Biochemist: The target is a DUF3225 domain-containing protein, and the binder is a nanobody.

Target sequence: MEEFDRASVEAEIRAEFEAYEAALGANDVERLTGFFWEDPRAARLSPGGGLYGHDQIAGFRKARDVSDIARELSEVRITAFSADFGTATCEYRRLGSGRRGAQSQVWMRRPEGWRIVSAHVSLDA

Starting nanobody: QLQLVESGGGLVQAGGSMRLSCAASRNLQNYITGWHRQAPGKQRELVAKILAIIIEYADSVKGRFTISRDNTKNTVYLQMNSLKVEDTAVYYCAAQEFDSGQRYWGQGTQVTVSS

Predicted structure:
């Protein structure tokens, strides 16, 4: 069993999570897509269905309406499970509409850097 | 909240073509949109749906029906070619907000294919 510095790994994942949130607020589609693992097994799910693989995730982000994408986060939790694997979860409220939601992300350290390999995002009706 | 209004249905002979339109009261960029149909005595079934680059068809209509969407007009279309009597049904426009799952339905439009 390998030991690892949990606090250090969590700090790394937190930095990536914050960069992701900044890219989201700026609607930086290229950078947002780049946080995802470039592999057919990568998934971004929601109550309406799933996006599977980098092309579907990128296509959705390019096409969506972002007029109410800015959000306030709460209950941000970063948890490391190994030197190369952890989760980032939060709740959020969209600033324009006041609609609330939740998000979970699975982050893995890849040779090319930290990547989201699986995510679920939900938004209240 | 989101209103969907179908048009274009009616009577058509087998082998013919028909185009259905669905006008939405707001933009559809964040919605999975598409068409379902319900024949008498049967359950409502998916015909086609579209979200960004993702398009899905029921096996029974592949190659004959084409879904498209014009986001500037908030309108979803279903082009139906090589129609069969089995395509007779009420066709419903549907939209589902991707991140919430909230569904909206149109009132339906009758398509009748005569032999």
């Amino acid at each position: 069993m390998e030991e690892f510095d949990r606090a250090s790994v969590e700090a790394e994942i937190r930095a990536e999570f914050e960069a992701y949130e900044a890219a989201l607020g700026a609607n930086d589609v290229e950078r947002l897509t780049g946080f995802f693992w470039e592999d057919p097994r990568a998934a971004r799910l929601s109550p309406g269905g799933g996006l599977y693989g980098h092309d579907q995730i990128a296509g959705f982000r390019k096409a969506r309406d972002v007029s109410d994408i800015a959000r306030e986060l709460s209950e941000v939790r970063i948890t490391a499970f190994s030197a190369d694997f952890g989760t980032a979860t939060c709740e959020y409220r969209r600033l324009g509409s006041g609609r609330r939601g939740a998000q979970s992300q699975v982050w893995m350290r890849r040779p090319e850097g930290w990547r989201i390999v699986s995510a679920h995002v939900s938004l209240d009706a | 909240q989101l209103q969907l209004v179908e048009s274009g249905g009616g009577l058509v002979q087998a082998g013919g073509s028909m185009r259905l339109s669905c006008a939405a009261s707001r933009n559809l960029q964040n919605y999975i949109t598409g068409w379902h149909r319900q024949a008498p005595g049967k359950q409502r079934e998916l015909v086609a749906k579209i979200l960004a680059i993702i398009i899905e068809y029921a096996d029974s209509v592949k190659g004959r029906f084409t879904i498209s969407r014009d986001n500037t007009k908030n309108t979803v279309y279903l082009q139906m070619n090589s129609l069969k009597v089995e395509d007779t049904a009420v066709y419903y426009c549907a939209a589902q907000e991707f991140d919430s799952g909230q569904r909206y339905w149109g009132q339906g439009t009758q398509v009748t294919v005569s032999s």

What is the site like?

Structural biologist: It spans a helix bearing Phe60, loops containing Gly48 and Asp65, and strands carrying Leu123 and several arginines. Each chain is numbered sequentially, without an antibody scheme. All structures and binding changes here are computed, not measured. Each variant is compared with the template, the best design so far.

Biochemist: Binder Asp99, in CDR3, forms salt bridges with target Arg44 and Arg94 and lies against Leu123, bonding backbone to backbone. How would binding shift on mutating aspartate 99 to tryptophan?

Structural biologist: It would likely weaken greatly. No reliable bound arrangement emerges, so the new contacts are unknown. A bulky, neutral ring presumably cannot replace a carboxylate among arginines.

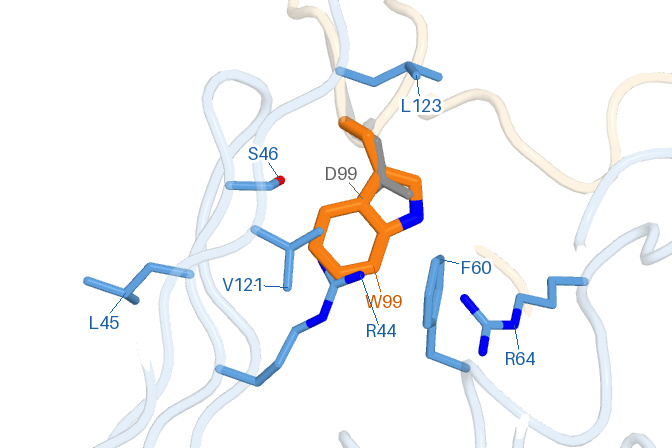
Aspartate 99 to tryptophan, overlaid on the template's pose, with the old side chain gray, the new one orange and target residues, including Arg44 and Leu123, blue. Only one of the repeated predictions is pictured each time, with dashes for its possible hydrogen bonds; the discussion ignores those that don't recur across predictions.

Biochemist: In CDR1, Asn27 hydrogen-bonds to target Asp65. Imagine changing only asparagine 27 to lysine. How would affinity compare?

Structural biologist: Predicted affinity is higher, making this the template. Lys27 only grazes Asp65, though their opposite charges may help. Elsewhere, binder Asp99 gains a salt bridge to target Arg64, and binder Gln29 trades its hydrogen bond to target Ala63 for packing.

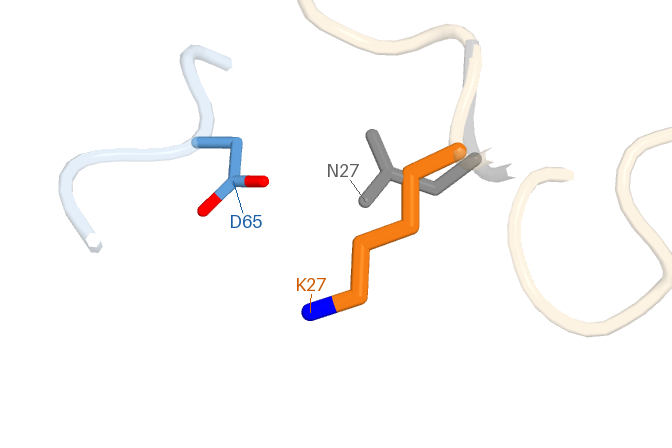
Asparagine 27 to lysine, beside target Asp65.

Biochemist: The binder's Leu51, in CDR2, rests on target Phe60. True or false: mutating leucine 51 to methionine weakens binding.

Structural biologist: False; it is predicted to bind about as well, and the template stays. Met51 also meets Phe60, suggesting that either hydrophobic chain can cover that ring.

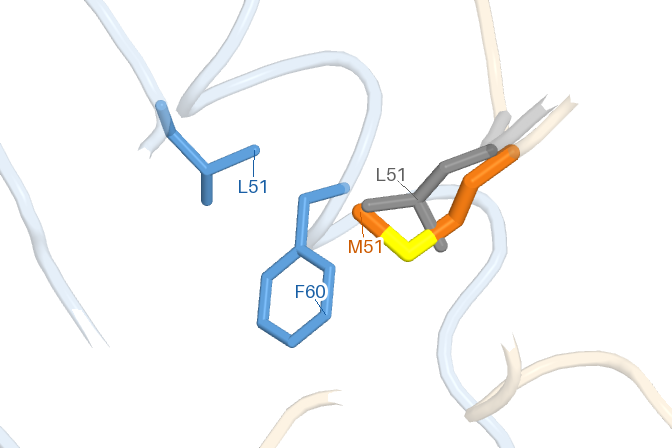
Binder leucine 51 to methionine, with the target's Leu51 and Phe60.

Biochemist: Binder Asn30 hydrogen-bonds to the backbone of target Asp65, and binder Ser100 lies against target Leu123. Should I expect asparagine 30 to serine with serine 100 to aspartate to boost binding?

Structural biologist: No, expect a steep decline. The binder cannot be placed with confidence. Serine may be too short for the hydrogen bond, or aspartate poorly suited beside leucine, but their effects cannot be separated.

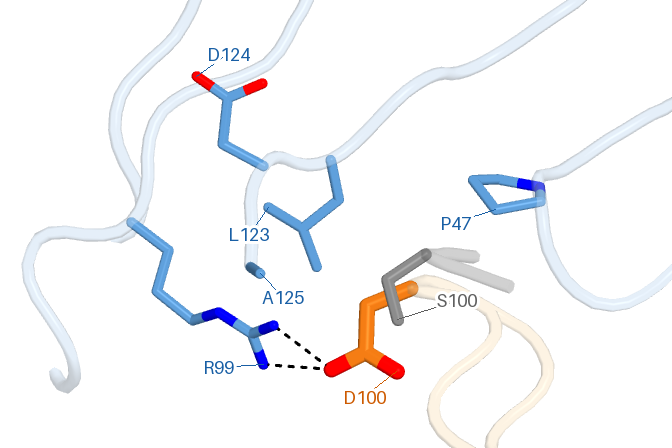
Serine 100 to aspartate, near target Leu123 and Asp124.

Biochemist: Binder Ile32 sits against target Gly48, while binder Gln96 skims Pro47 and Gly48. Can isoleucine 32 to valine with glutamine 96 to isoleucine be regarded as beneficial?

Structural biologist: Yes, predicted binding improves, and both mutations enter the template. Each new residue only brushes Gly48, so the contacts don't explain the gain, and neither mutation can take sole credit.

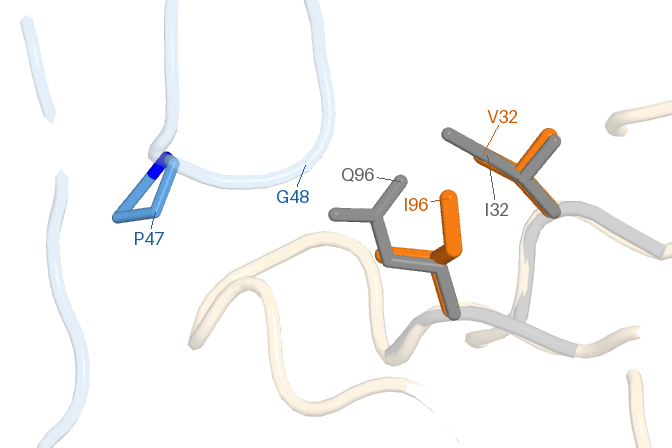
Isoleucine 32 to valine and glutamine 96 to isoleucine, by target Pro47 and Gly48.

Biochemist: How would binding shift with serine 100 to methionine alone, where the binder's serine touches target Leu123?

Structural biologist: It is predicted to weaken sharply, even though Met100 reaches target Asp124 and Ala125 as well as Leu123. The contacts don't account for the loss; perhaps this position suits a small, neutral side chain.

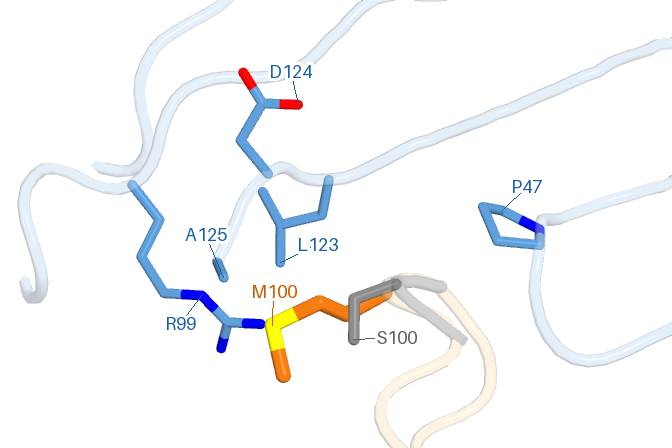
Serine 100 to methionine, with target Leu123, Asp124 and Ala125.

Biochemist: Imagine only asparagine 30 to aspartate, at the binder residue bonded to target Asp65's backbone. How would affinity compare?

Structural biologist: Computed affinity is roughly unchanged, so Asn30 stays. Asp30 keeps the hydrogen bond, which may be why it is tolerated despite bringing a negative charge close to Asp65.

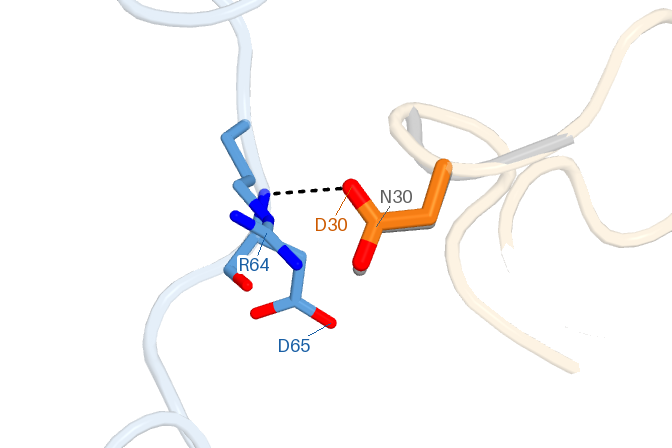
Asparagine 30 to aspartate, near target Arg64 and Asp65.

Biochemist: Binder Gln29 leans on target Ala63 and Arg64. True or false: with glutamine 29 to lysine, binding falls short of the template's.

Structural biologist: True, it is predicted to bind less well. Lys29 retains Ala63 but loses Arg64, plausibly because the positive charges repel.

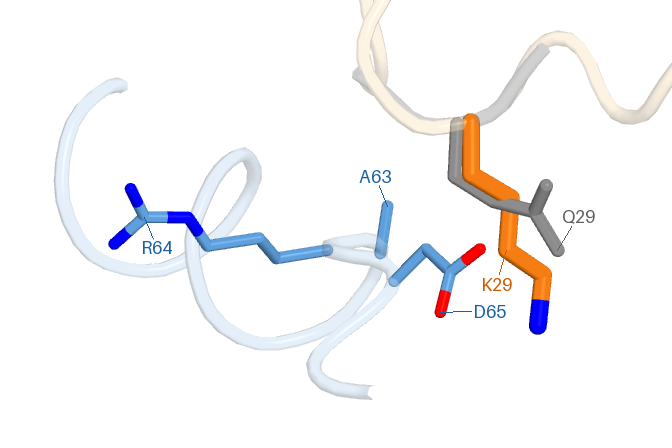
Glutamine 29 to lysine, alongside target Ala63, Arg64 and Asp65.

Biochemist: Binder Leu51 touches target Phe60. Binder Phe98 covers the target's Ser46, Gly48 through Leu51, and Phe60, with backbone hydrogen bonds to Ser46 and Gly48. Should I expect a boost from leucine 51 to arginine plus phenylalanine 98 to tryptophan?

Structural biologist: No, expect a decline. Arg51 leaves Phe60 and hydrogen-bonds to target Gly50's backbone. Trp98 keeps the backbone bonds and adds hydrogen bonds to target Ser46 and Gly49. Lost hydrophobic contact or extra bulk may outweigh these, though either mutation could be responsible.

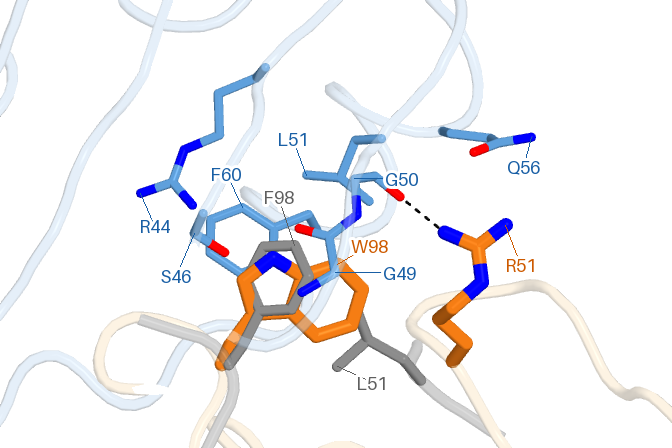
Leucine 51 to arginine and phenylalanine 98 to tryptophan, around target Ser46, Gly49, Gly50 and Phe60.

Biochemist: Binder Gln102 just reaches target Ala125. Can glutamine 102 to alanine be considered beneficial?

Structural biologist: No, it is inconsequential for modelled binding. Ala102 remains at the fringe of Ala125, which binder Ser100 now contacts. The glutamine side chain apparently contributes little.

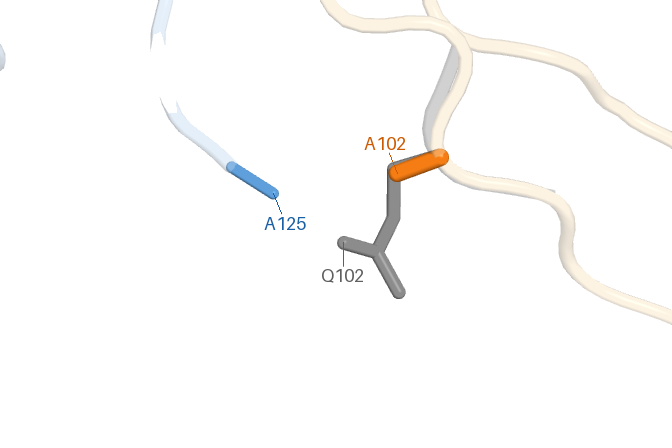
Glutamine 102 to alanine, next to target Ala125.

Biochemist: Binder Val32 lightly touches target Gly48. How would binding shift with valine 32 to phenylalanine?

Structural biologist: It would probably not shift, so Val32 remains. The ring only skims target Gly48 and Gly49, suggesting that its extra surface goes largely unused.

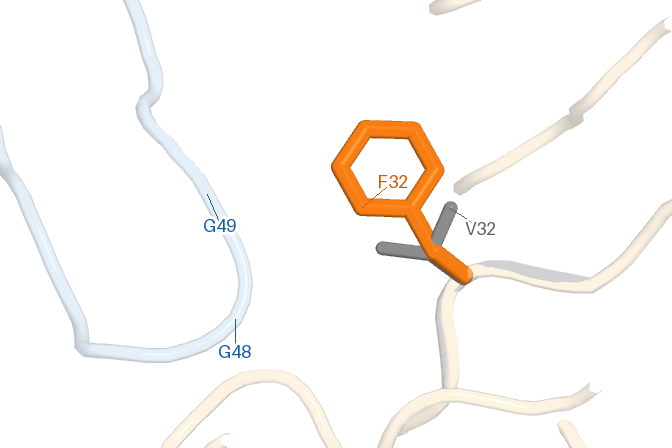
Valine 32 to phenylalanine, by target Gly48 and Gly49.

Biochemist: Imagine combining asparagine 30 to aspartate with glutamine 102 to glutamate. The old binder residues bond to target Asp65's backbone and graze Ala125, respectively. How would affinity compare?

Structural biologist: Predicted affinity is comparable, and neither is kept. Asp30 again holds the hydrogen bond despite the nearby like charge, while Glu102 settles against Ala125. Preserving that bond seems to matter more than the charge.

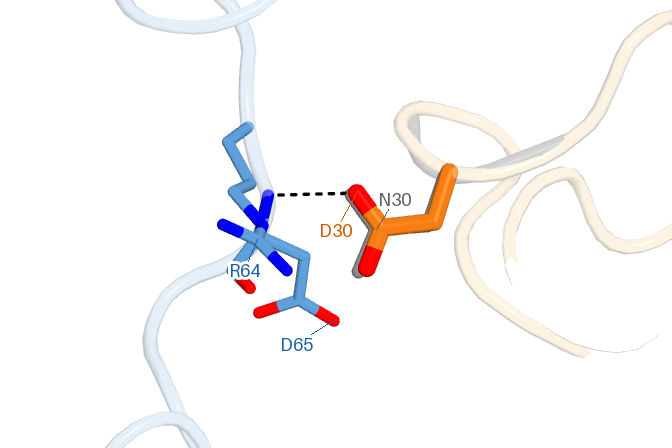
Asparagine 30 to aspartate in the paired variant, with target Arg64 and Asp65.

Biochemist: In CDR2, Ala52 brushes target Gly59, Phe60 and Ala63, and Ile53 rests on target Asp55. True or false: alanine 52 to phenylalanine with isoleucine 53 to threonine weakens binding.

Structural biologist: False; expected binding is about equal, and the template stands. Phe52 lies more fully against those helix residues, but Thr53 has no lasting contact and binder Leu51 loses Phe60. Gains and losses may cancel.

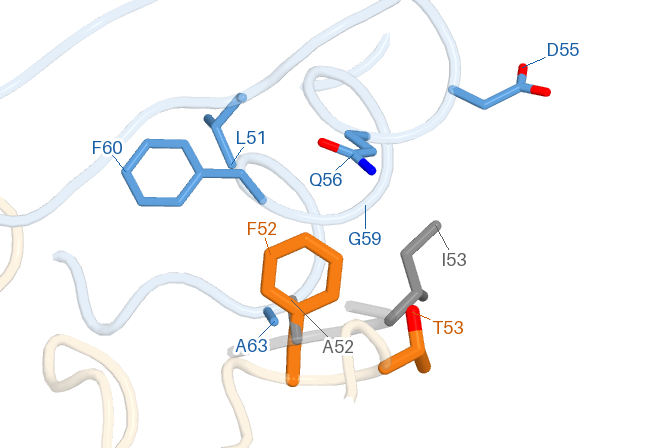
Alanine 52 to phenylalanine and isoleucine 53 to threonine, along target Asp55, Gly59, Phe60 and Ala63.

Biochemist: Binder Phe98 spreads between the target's glycine-rich stretch and Phe60. Should I expect phenylalanine 98 to leucine to boost binding?

Structural biologist: Yes, a boost is likely, and Leu98 joins the template. It keeps the backbone bonds to target Ser46 and Gly48 while nestling against Gly49 and Phe60, and binder Ile96 now sits against Gly48. A smaller hydrophobic side chain may let CDR3 seat more comfortably.

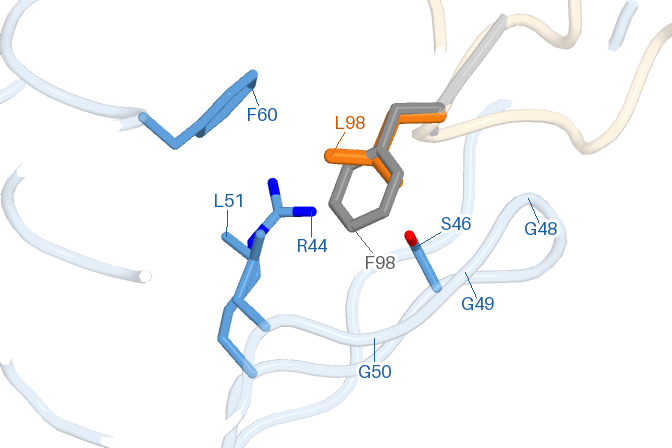
Phenylalanine 98 to leucine, among target Ser46, Gly48, Gly49 and Phe60.

Biochemist: On this template, Gln102 still scarcely meets target Ala125. Can glutamine 102 to glutamate alone be regarded as beneficial?

Structural biologist: No, it makes no appreciable difference to predicted binding. Glu102 likewise only grazes Ala125 and forms no salt bridge, so its charge probably has little to offer.

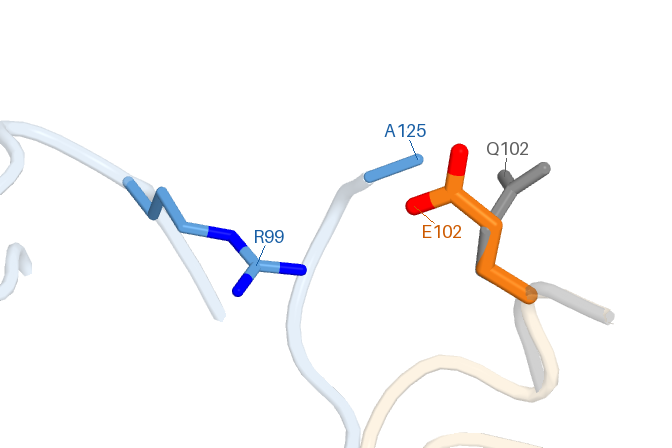
Glutamine 102 to glutamate, with target Arg99 and Ala125.

Biochemist: Binder Asn30 bonds to target Asp65's backbone, and binder Ala52 skims the helix around target Phe60. How would binding shift with asparagine 30 to threonine and alanine 52 to tyrosine?

Structural biologist: It would likely weaken greatly. Thr30 loses the bond and meets target Phe60 and Arg64, while Tyr52 rests on target Gly59. Among other shifts, binder Leu51, Ile96 and Asp99 lose their respective contacts with target Phe60, Gly48 and Arg64. The disturbance seems to spread across the loops, though neither mutation can be singled out.

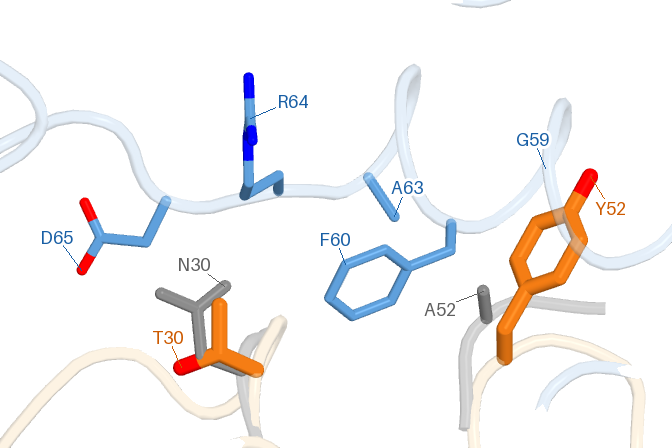
Asparagine 30 to threonine and alanine 52 to tyrosine, near target Gly59, Phe60, Arg64 and Asp65.

Biochemist: Imagine glutamine 102 to alanine on the template that now carries Leu98, trimming the residue that brushes target Ala125. How would affinity compare?

Structural biologist: Modelled affinity is again about the same. Ala102 hardly touches Ala125, and binder Ser100 picks up that contact, consistent with position 102 being peripheral.

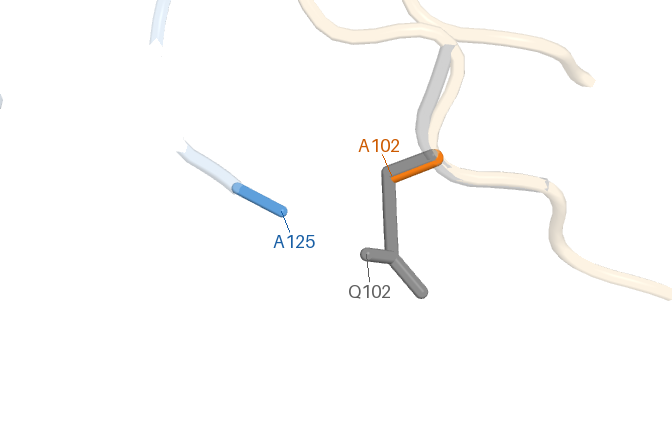
Glutamine 102 to alanine, beside target Ala125.

Biochemist: Binder Asp99 now pairs with target Arg44, Arg64 and Arg94, besides contacting Leu123. True or false: with aspartate 99 to tyrosine, the binder no longer matches the template.

Structural biologist: True, it is predicted to bind far less well. Tyr99 keeps the backbone bond to Leu123 and lies against target Phe60, Val121 and Leu123, but the salt bridges vanish and binder Ser100 loses Leu123. Aromatic packing apparently cannot make up for the missing charge.

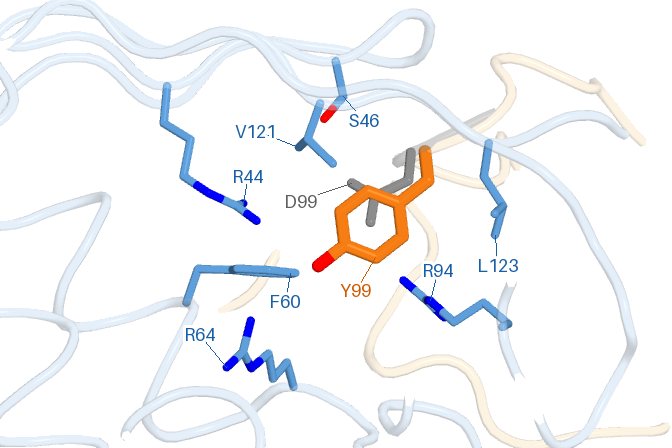
Aspartate 99 to tyrosine, amid target Arg44, Phe60, Arg64, Arg94 and Leu123.

Biochemist: Which design comes out best overall?

Structural biologist: The one carrying asparagine 27 to lysine, isoleucine 32 to valine, glutamine 96 to isoleucine and phenylalanine 98 to leucine. Its predicted binding is far better than the starting nanobody's, and its interface is modelled with confidence.

Final nanobody: QLQLVESGGGLVQAGGSMRLSCAASRKLQNYVTGWHRQAPGKQRELVAKILAIIIEYADSVKGRFTISRDNTKNTVYLQMNSLKVEDTAVYYCAAIELDSGQRYWGQGTQVTVSS

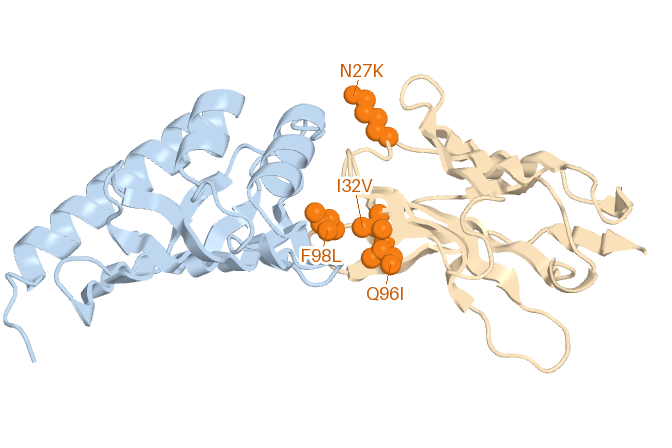
The whole final complex, with the target pale blue, the binder pale orange and side chains that differ from the start as orange spheres.

Biochemist: So what does this target want from a binder?

Structural biologist: The predictions favor a CDR3 with Asp99 facing the target's Arg44, Arg64 and Arg94, flanked by a moderately sized hydrophobic Leu98 against target Gly49 and Phe60 and a small Ser100 against target Leu123. Binder Glu97 also pairs with target Arg99, though no variant tests it.

Elsewhere on the binder, they favor lysine at 27 near target Asp65, asparagine or aspartate at 30 to bond with that residue's backbone, leucine or methionine at 51 against target Phe60, and Val32 together with Ile96. Position 102 is permissive.

They disfavor aromatics at binder position 99, methionine at 100 and lysine at 29. Serine or threonine at 30, arginine at 51, tyrosine at 52, tryptophan at 98 and aspartate at 100 are suspect, but appear only in paired mutations. Overall, matching charge and preserving backbone hydrogen bonds seem to serve predicted binding better than adding bulk.